Q: The target is uracil-DNA glycosylase from an Actinomycetes bacterium: MLFSSMHQSWQELLEPARELLAEIENQLVFDSEITPTKPSIMRAFEQPVDSIKVLVIGQDPYPTFGVACGLAFAVAASHKLPQSLKNLMKELAFDIPSATNQGDLVRWGGQGVMLLNSALTTQVAKPGSHAKIWAGFTKLVIEALDKKLSGNLVCLSLGEHAKKLSTAITLGEVIQATHPSPLSANRGFFGSKIYSRVNQALVTKSIAPIDWSC

The starting binder is a nanobody: QVQLVESGGGLAKPGGSLRLSCVATGTISPDDDVGWYRQAPGKDRELVAEILIGGDISYADSVKGRFTISRDDAKNAVYLQMSDLKSEDTAVYYCNIFLNDGDSDDEEDNFYWGQGTRVTVSS

Predicted complex (target, then binder):
Amino acid sequence: MLFSSMHQSWQELLEPARELLAEIENQLVFDSEITPTKPSIMRAFEQPVDSIKVLVIGQDPYPTFGVACGLAFAVAASHKLPQSLKNLMKELAFDIPSATNQGDLVRWGGQGVMLLNSALTTQVAKPGSHAKIWAGFTKLVIEALDKKLSGNLVCLSLGEHAKKLSTAITLGEVIQATHPSPLSANRGFFGSKIYSRVNQALVTKSIAPIDWSC
Amino acid sequence: QVQLVESGGGLAKPGGSLRLSCVATGTISPDDDVGWYRQAPGKDRELVAEILIGGDISYADSVKGRFTISRDDAKNAVYLQMSDLKSEDTAVYYCNIFLNDGDSDDEEDNFYWGQGTRVTVSS
Repeated sequence: MLFSSMHQSWQELLEPARELLAEIENQLVFDSEITPTKPSIMRAFEQPVDSIKVLVIGQDPYPTFGVACGLAFAVAASHKLPQSLKNLMKELAFDIPSATNQGDLVRWGGQGVMLLNSALTTQVAKPGSHAKIWAGFTKLVIEALDKKLSGNLVCLSLGEHAKKLSTAITLGEVIQATHPSPLSANRGFFGSKIYSRVNQALVTKSIAPIDWSC
Repeated sequence: QVQLVESGGGLAKPGGSLRLSCVATGTISPDDDVGWYRQAPGKDRELVAEILIGGDISYADSVKGRFTISRDDAKNAVYLQMSDLKSEDTAVYYCNIFLNDGDSDDEEDNFYWGQGTRVTVSS
């Protein structure tokens, strides 16, 4: 069950959403036409709620089978980096030259960075196909996290979809930039210094900064 | 190599509708970025609408609520549904695709542009 695959602290926080998640799960067909695979769907919820310092909002899992790994922007191990992720690494190298930038975003999870898509599944080759199914649940997650952390949260909002969803953050701090995709990155993503800006916001809150090396 | 062919342009009256199509000669992946740009006479090319990897969709402020971008990967096609057309929408419209899983490490080699389709909105 998707609910029980979450870390216990998330199960406690999201108990009011248990039935909603069960209804979503009943609408899904777990076969080769859904991505990510079932063991990875709730991967963003595998770390304790209280360990989270930063929320990064994505929209859909990568719709090509085998690419999505359950974390926004991240790709499955050994998969070639898509250009959006290469652009994230290029900005990391610019912003924090001492950080490694190999694109292993799983390392960020260990630093308290939650990489949350607003739709946790999609049909293979059909981006957006599950957006409506997940919208209510992921909004509740963002609201619950913001309230639970009592403003000790920094939300990194990249692009128009994340900008809209980040309005649900009322206690934490939101840092906005343009989406890193090639079509948009030159319109405000490159040079945005999002990594050091997040770290400055964390330091202002007396929270240890992220080691962004990946 | 991918070649892009736009169609669906033409003459429209203010308040009218047109649907632009862009068909690729090669397979486009659902992970590829797709977009529409336009260039009015005497102006720089500007973004109209885009669908980015991960599903992010954005529109120029001037077309929000009137234009809708979509894609049909089974047909290797990208569409722009234009409604409530205005004279300022007169431009050549270009389809643009970036192959996120393209063969070249040189980023510029993975961008593809169509030759454009003209839209004229006049009373």

How does it sit on the target?

A: Every structure and outcome here is a computed prediction, unconfirmed by experiment. Numbering runs sequentially along each chain, not by an antibody scheme, and residues are the binder's unless marked as the target's.

CDR1 lies against target P63 and T64. CDR2 reaches target Q59, E160 and H161 and the loop from target H179 to R187. CDR3 meets target K80, Q83, K90 and P182. Each step alters the template, meaning the best design so far.

Q: The first step is L52I, D56I and N100Y. L52 rests on target H179, S181 and L183, D56 hydrogen-bonds to the backbone of target E160 and H161, and N100 to that of target Q83. Which word fits the predicted binding, stronger or weaker?

A: Weaker, so the template stays. The variant cannot be placed reliably. Losing those backbone bonds may be the cause, but no substitution can be singled out.

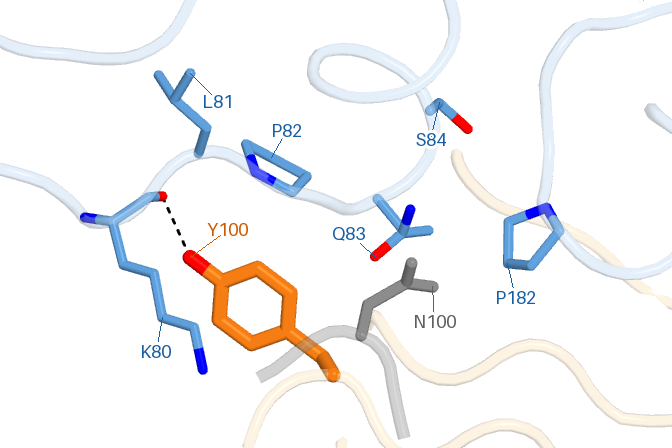
N100Y near target P82, Q83 and S84, with the old side chain gray, the new one orange and the target's residues blue. Throughout, dashed lines are the polar contacts of just the one model drawn; the discussion ignores those that don't recur across predictions.

Q: Now P30N, D31G and D105H. P30 touches target P63 and A125, D31 bonds to target T64, and D105 has no steady partner. Is predicted binding impaired?

A: Yes, impaired, and all are dropped. The pose is uncertain, though removing a proline and adding a glycine might loosen CDR1.

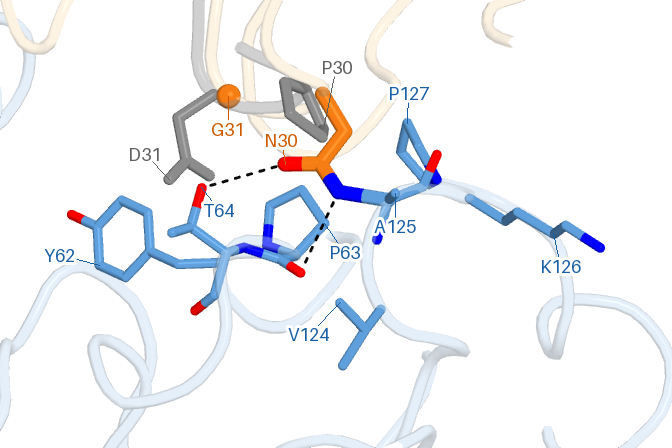
P30N and D31G beside target P63, T64 and A125.

Q: D33 hydrogen-bonds to target S181 and touches target L183. Is D33E likely to reinforce the interaction?

A: Yes, likely reinforced, and E33 joins the template. It keeps both contacts and adds target P182, probably because glutamate carries the same charge on a longer arm.

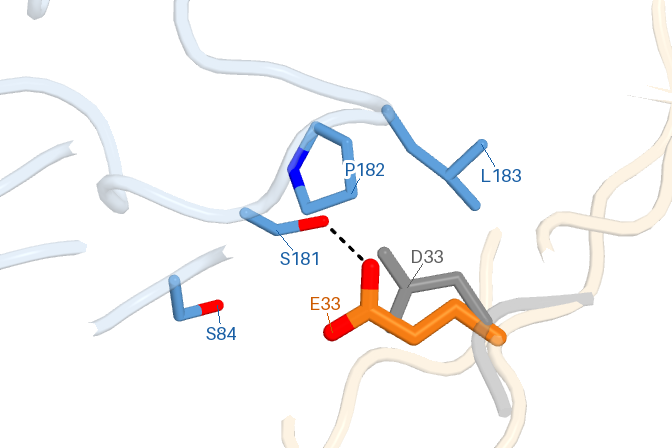
D33E beside target S181, P182 and L183.

Q: Take P30I, I57T and S58E. P30 rests on target P63 and A125, I57 grazes target Q59 and E160, and S58 touches target E160. Is the modelled binding weaker or stronger?

A: Much stronger, and all are kept. I30 lies against target P63 and P127, while T57 has no steady contact. E58 hydrogen-bonds to the backbone of target E160 and H161, at the start of a helix, where exposed amides typically welcome a carboxylate. That could explain the gain, though the credit cannot be divided.

Elsewhere, L47 meets target L183 and S184, and E50 takes over from E33 in bonding to target S181, giving up its salt bridge to target R187.

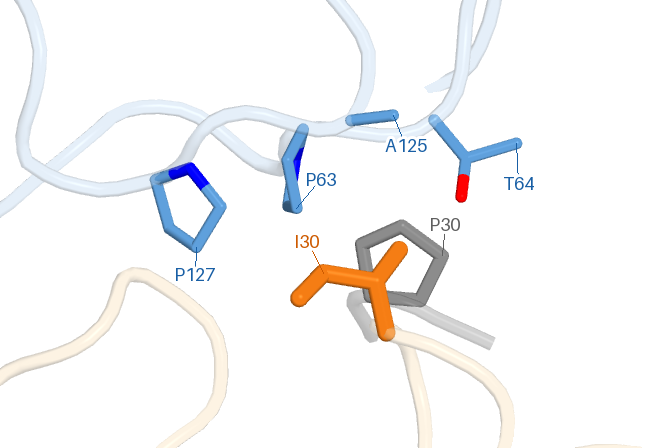
P30I among target P63, T64, A125 and P127.

Q: L99, in CDR3, has no steady target contact. With L99D, would binding be expected to suffer?

A: No, it is predicted to improve, and D99 is kept. It has no steady partner either, so the contacts don't explain the gain.

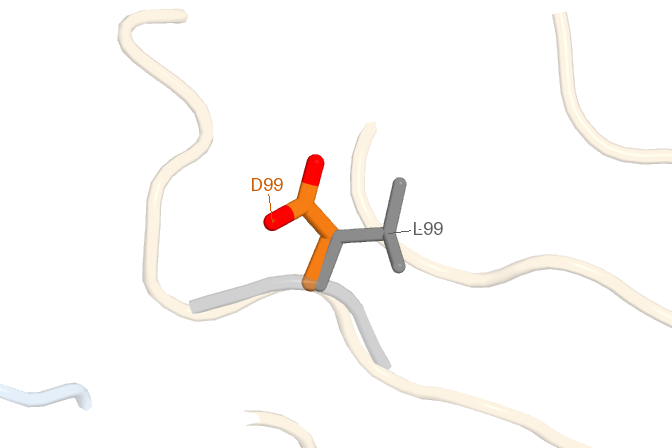
L99D, with no target residue near enough to draw.

Q: Next come D31N, D56S and F111H. D31 bonds to target T64, D56 now leans on target Q59 and H161, and F111 on target P182. Pick the word for predicted binding: stronger or weaker?

A: Stronger, and all enter the template. N31 and H111 keep those partners, S56 and E58 gain hydrogen bonds to target Q59, and the backbone of R45 bonds to target R187. Removing negative charge near E58 and target E160 may help, but that effect isn't isolated.

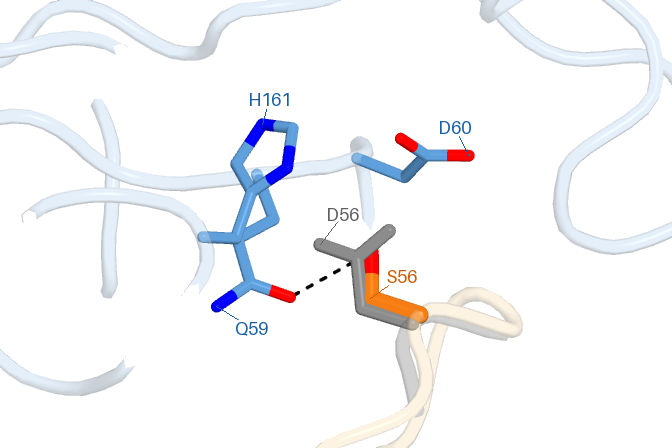
D56S beside target Q59, D60 and H161.

Q: Consider E58G, N96Y and F98Y. E58 bonds to target Q59, E160 and H161, N96 grazes target L183, and F98 rests on target Q83 and P182. Is modelled binding impaired?

A: Yes, severely, and the template stands. No dependable pose emerges. Glycine cannot supply the glutamate's side-chain bonds, and the tyrosines may crowd the interface.

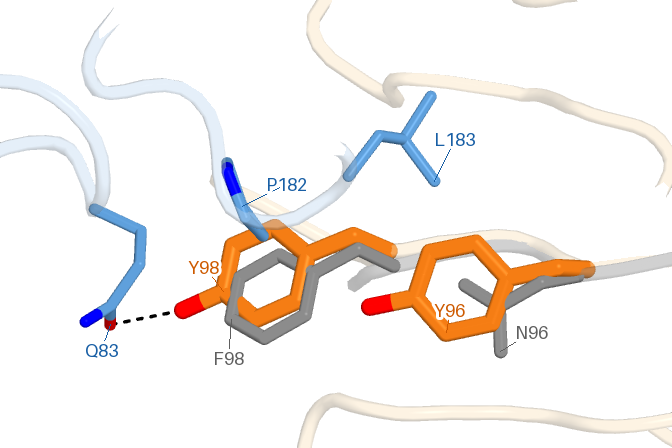
F98Y and N96Y near target Q83, P182 and L183.

Q: I30P and E58S restore starting residues, alongside G102S. I30 touches target P63, T64 and A125, E58 holds the target helix, and the backbone of G102 bonds to target K80. Is the interaction likely to be reinforced?

A: No, likely undermined, so none is kept. S102 retains the backbone bond and P30 still meets target P63 and A125, but S58 only brushes target E160. Serine is plausibly too short to reach the helix backbone.

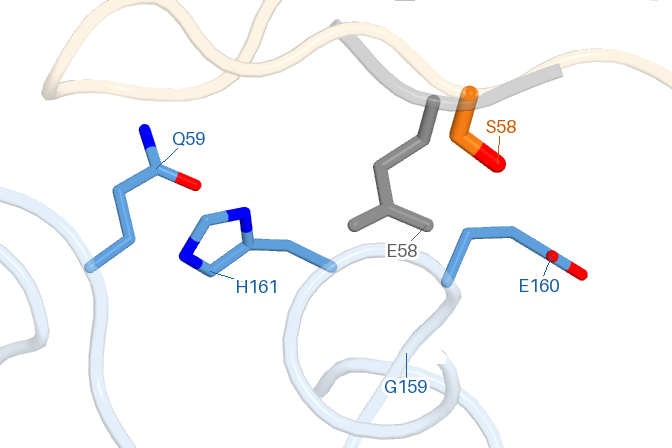
E58S beside target Q59, G159, E160 and H161.

Q: What about I30L, V34F and N100R? I30 sits by target P63, V34 skims target L183, and N100 bonds to the backbone of target Q83. Weaker or stronger in the prediction?

A: Much weaker, and all are discarded. L30 loses steady contact, F34 still only skims, and R100 lies on target Y62 without the backbone bond. The losses at either 30 or 100 could be responsible.

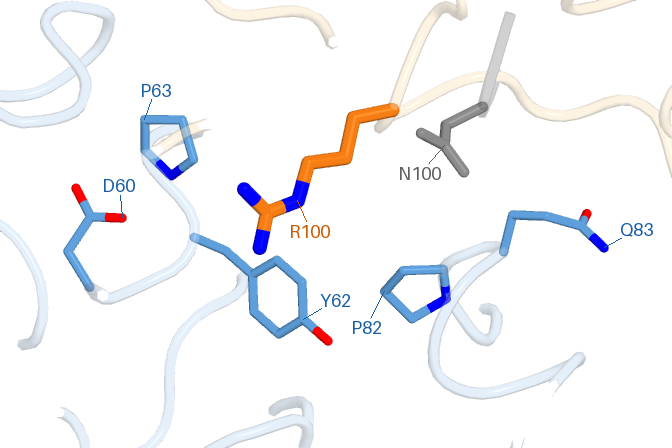
N100R near target Y62, P82 and Q83.

Q: Suppose G54D, S56A and N96S are made. G54 now bonds backbone to backbone with target G128, S56 bonds to target Q59, and N96 grazes target L183. Would predicted binding suffer?

A: Yes, greatly, so the template is unchanged. D54 presses on target D60 and loses the backbone bond, A56 merely touches target Q59, and S96 remains marginal. An acid beside another acid, where only glycine sat before, is a plausible cause.

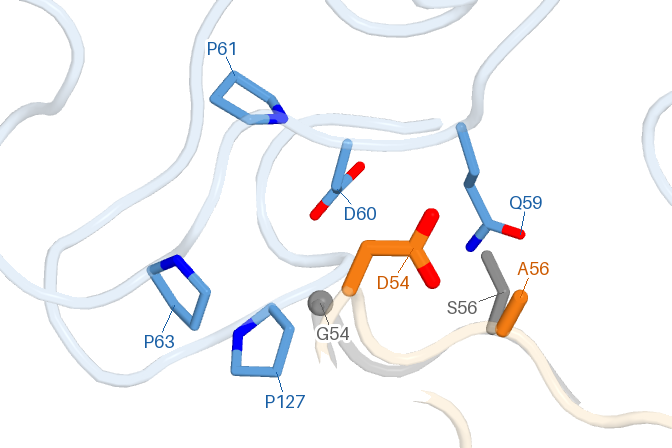
G54D and S56A near target Q59, D60 and P127.

Q: N100W alone replaces the asparagine bonded to the backbone of target Q83. Which describes the expected binding, stronger or weaker?

A: Far weaker, and N100 stays. Tryptophan lies against target Y62 and P82 but lacks that bond, and E58 loses its bonds to target Q59 and H161. Added bulk seems a poor exchange for a small, well-placed amide.

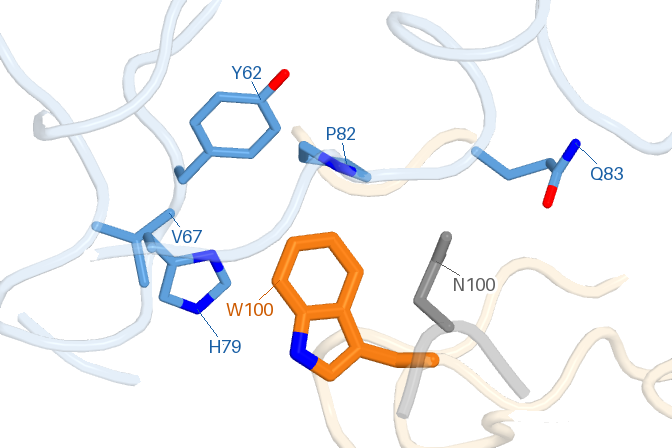
N100W near target Y62, P82 and Q83.

Q: G54S alone changes the glycine paired with target G128. Is computed binding impaired?

A: Yes, impaired, and G54 stays. Like aspartate, serine meets target D60 and loses the backbone pairing. Since serine is neutral, the position probably needs glycine's size or flexibility, whatever charge adds.

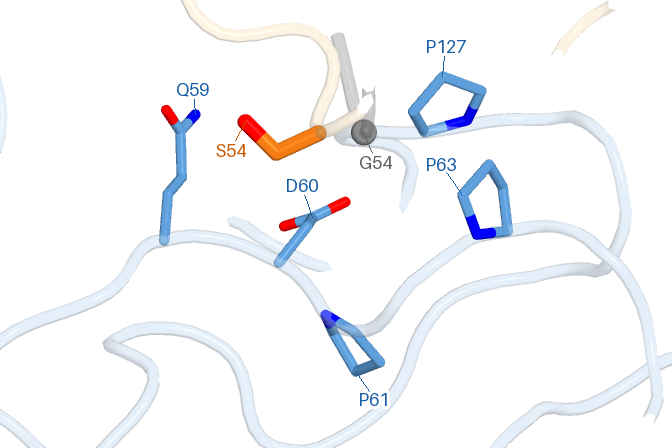
G54S near target D60, P61 and P127.

Q: Now V34T, G35R and G54T. V34 and G35 lie just within reach of target L183, and G54 pairs with target G128. Are these likely to reinforce the interaction?

A: No, it is likely much undermined, and none is kept. The pose is unreliable. Threonine may disturb position 54 as serine seems to, and arginine may not fit at 35.

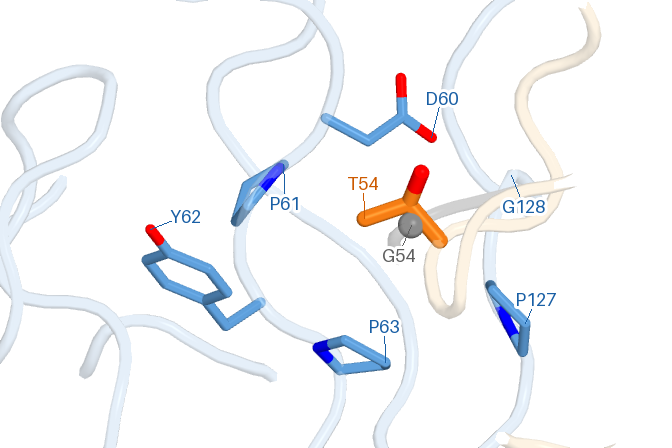
G54T, laid onto the template's pose, near target D60, P127 and G128.

Q: S56A alone removes the hydroxyl bonded to target Q59. Is predicted binding weaker or stronger?

A: Neither; it is about equal, and the template keeps S56. Alanine still touches target Q59, though neither it nor E58 bonds there. Those bonds appear dispensable, which points away from S56A as the cause of the loss in its earlier combination.

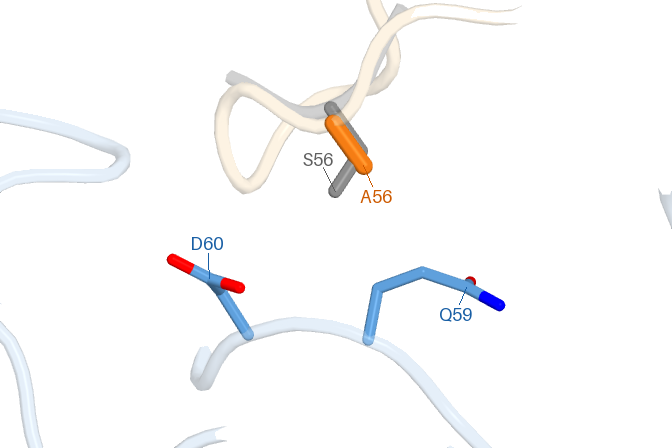
S56A beside target Q59 and D60.

Q: Take E50L, L52Y and E107S. E50 bonds to target S181 and S184, L52 rests on target H179, and E107 bonds to target Q83 and forms a salt bridge with target K90. Would modelled binding suffer?

A: Yes, heavily, and the template holds. There is no trustworthy pose, but leucine cannot hydrogen-bond to the target serines, and serine cannot replace a salt bridge. The larger tyrosine may contribute too.

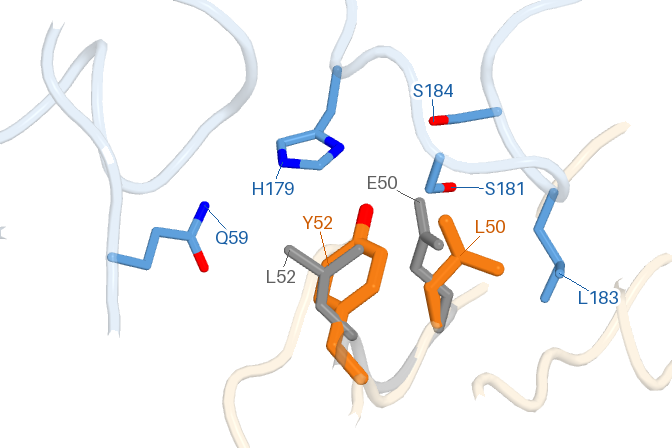
L52Y and E50L, laid onto the template's pose, near target H179, S181 and S184.

Q: E33S, E58H and E107K replace glutamates that meet target P182, the helix at target E160, and target K90, respectively. Stronger or weaker: which word suits the prediction?

A: Much weaker, so all are dropped. The placement is uncertain. Lysine could repel target K90, and histidine probably suits the helix amides less than a carboxylate does.

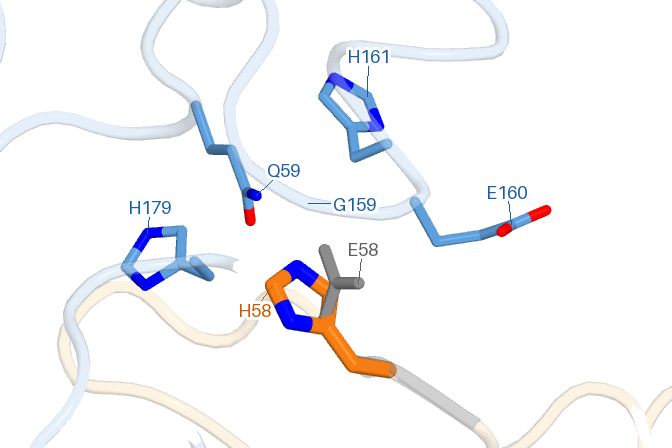
E58H, laid onto the template's pose, near target G159, E160 and H161.

Q: How about S56D, E58V and E107L? S56 bonds to target Q59, E58 to that residue and the target helix, and E107 to target Q83 and K90. Is expected binding impaired?

A: Yes, sharply, and none is adopted. The variant finds no reliable pose. Hydrophobic side chains cannot make the glutamates' polar contacts, which may account for the loss.

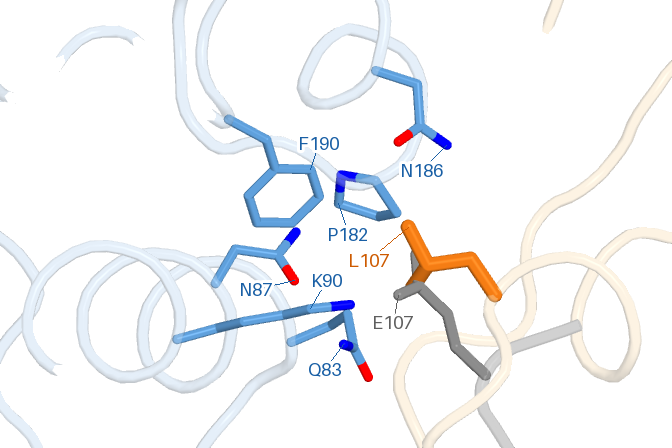
E107L near target Q83, N87 and K90.

Q: L52 rests on target H179. Is L52I alone likely to reinforce the interaction?

A: No, it is likely left about as it is, and L52 stays. Isoleucine also rests on target H179, so either shape seems to serve. The bonds from G54 to target G128 and from E58 to target Q59 vanish without evident cost, suggesting that glycine's value goes beyond its bond.

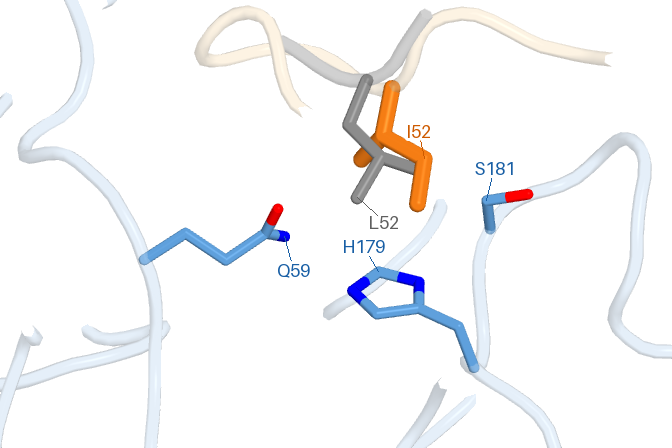
L52I near target Q59, H179 and S181.

Q: Which design comes out best overall?

A: The one carrying P30I, D31N, D33E, D56S, I57T, S58E, L99D and F111H. It is predicted to bind far better than the start, with a confidently modelled interface.

Its sequence is: QVQLVESGGGLAKPGGSLRLSCVATGTISINDEVGWYRQAPGKDRELVAEILIGGSTEYADSVKGRFTISRDDAKNAVYLQMSDLKSEDTAVYYCNIFDNDGDSDDEEDNHYWGQGTRVTVSS

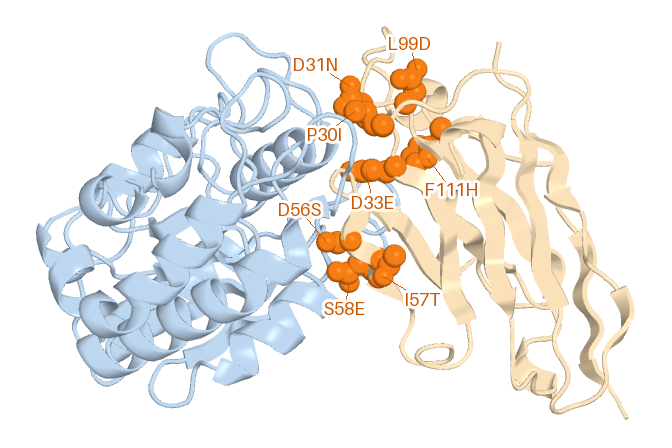
The whole final complex, with the target pale blue, the binder pale orange and side chains that differ from the start as orange spheres.

Q: What does this target want from a binder?

A: The predictions favor precisely placed polar groups: E58 at the backbone of target E160 and H161, N100 at the backbone of target Q83, E50 at target S181 and S184, and E107 opposite target K90. Around them, they favor hydrophobic contact from I30 on target P63, leucine or isoleucine at 52 on target H179, and F98 on target P182.

Single substitutions support E33, G54, N100 and, for unexplained reasons, D99. The case for I30, E50, E58, F98 and E107 rests on contacts and combined changes, so it is less certain. Position 56 accepts a small serine or alanine.

The predictions argue against adding a side chain at 54, putting bulky residues at 100, or stripping the carboxylates from 50, 58 and 107.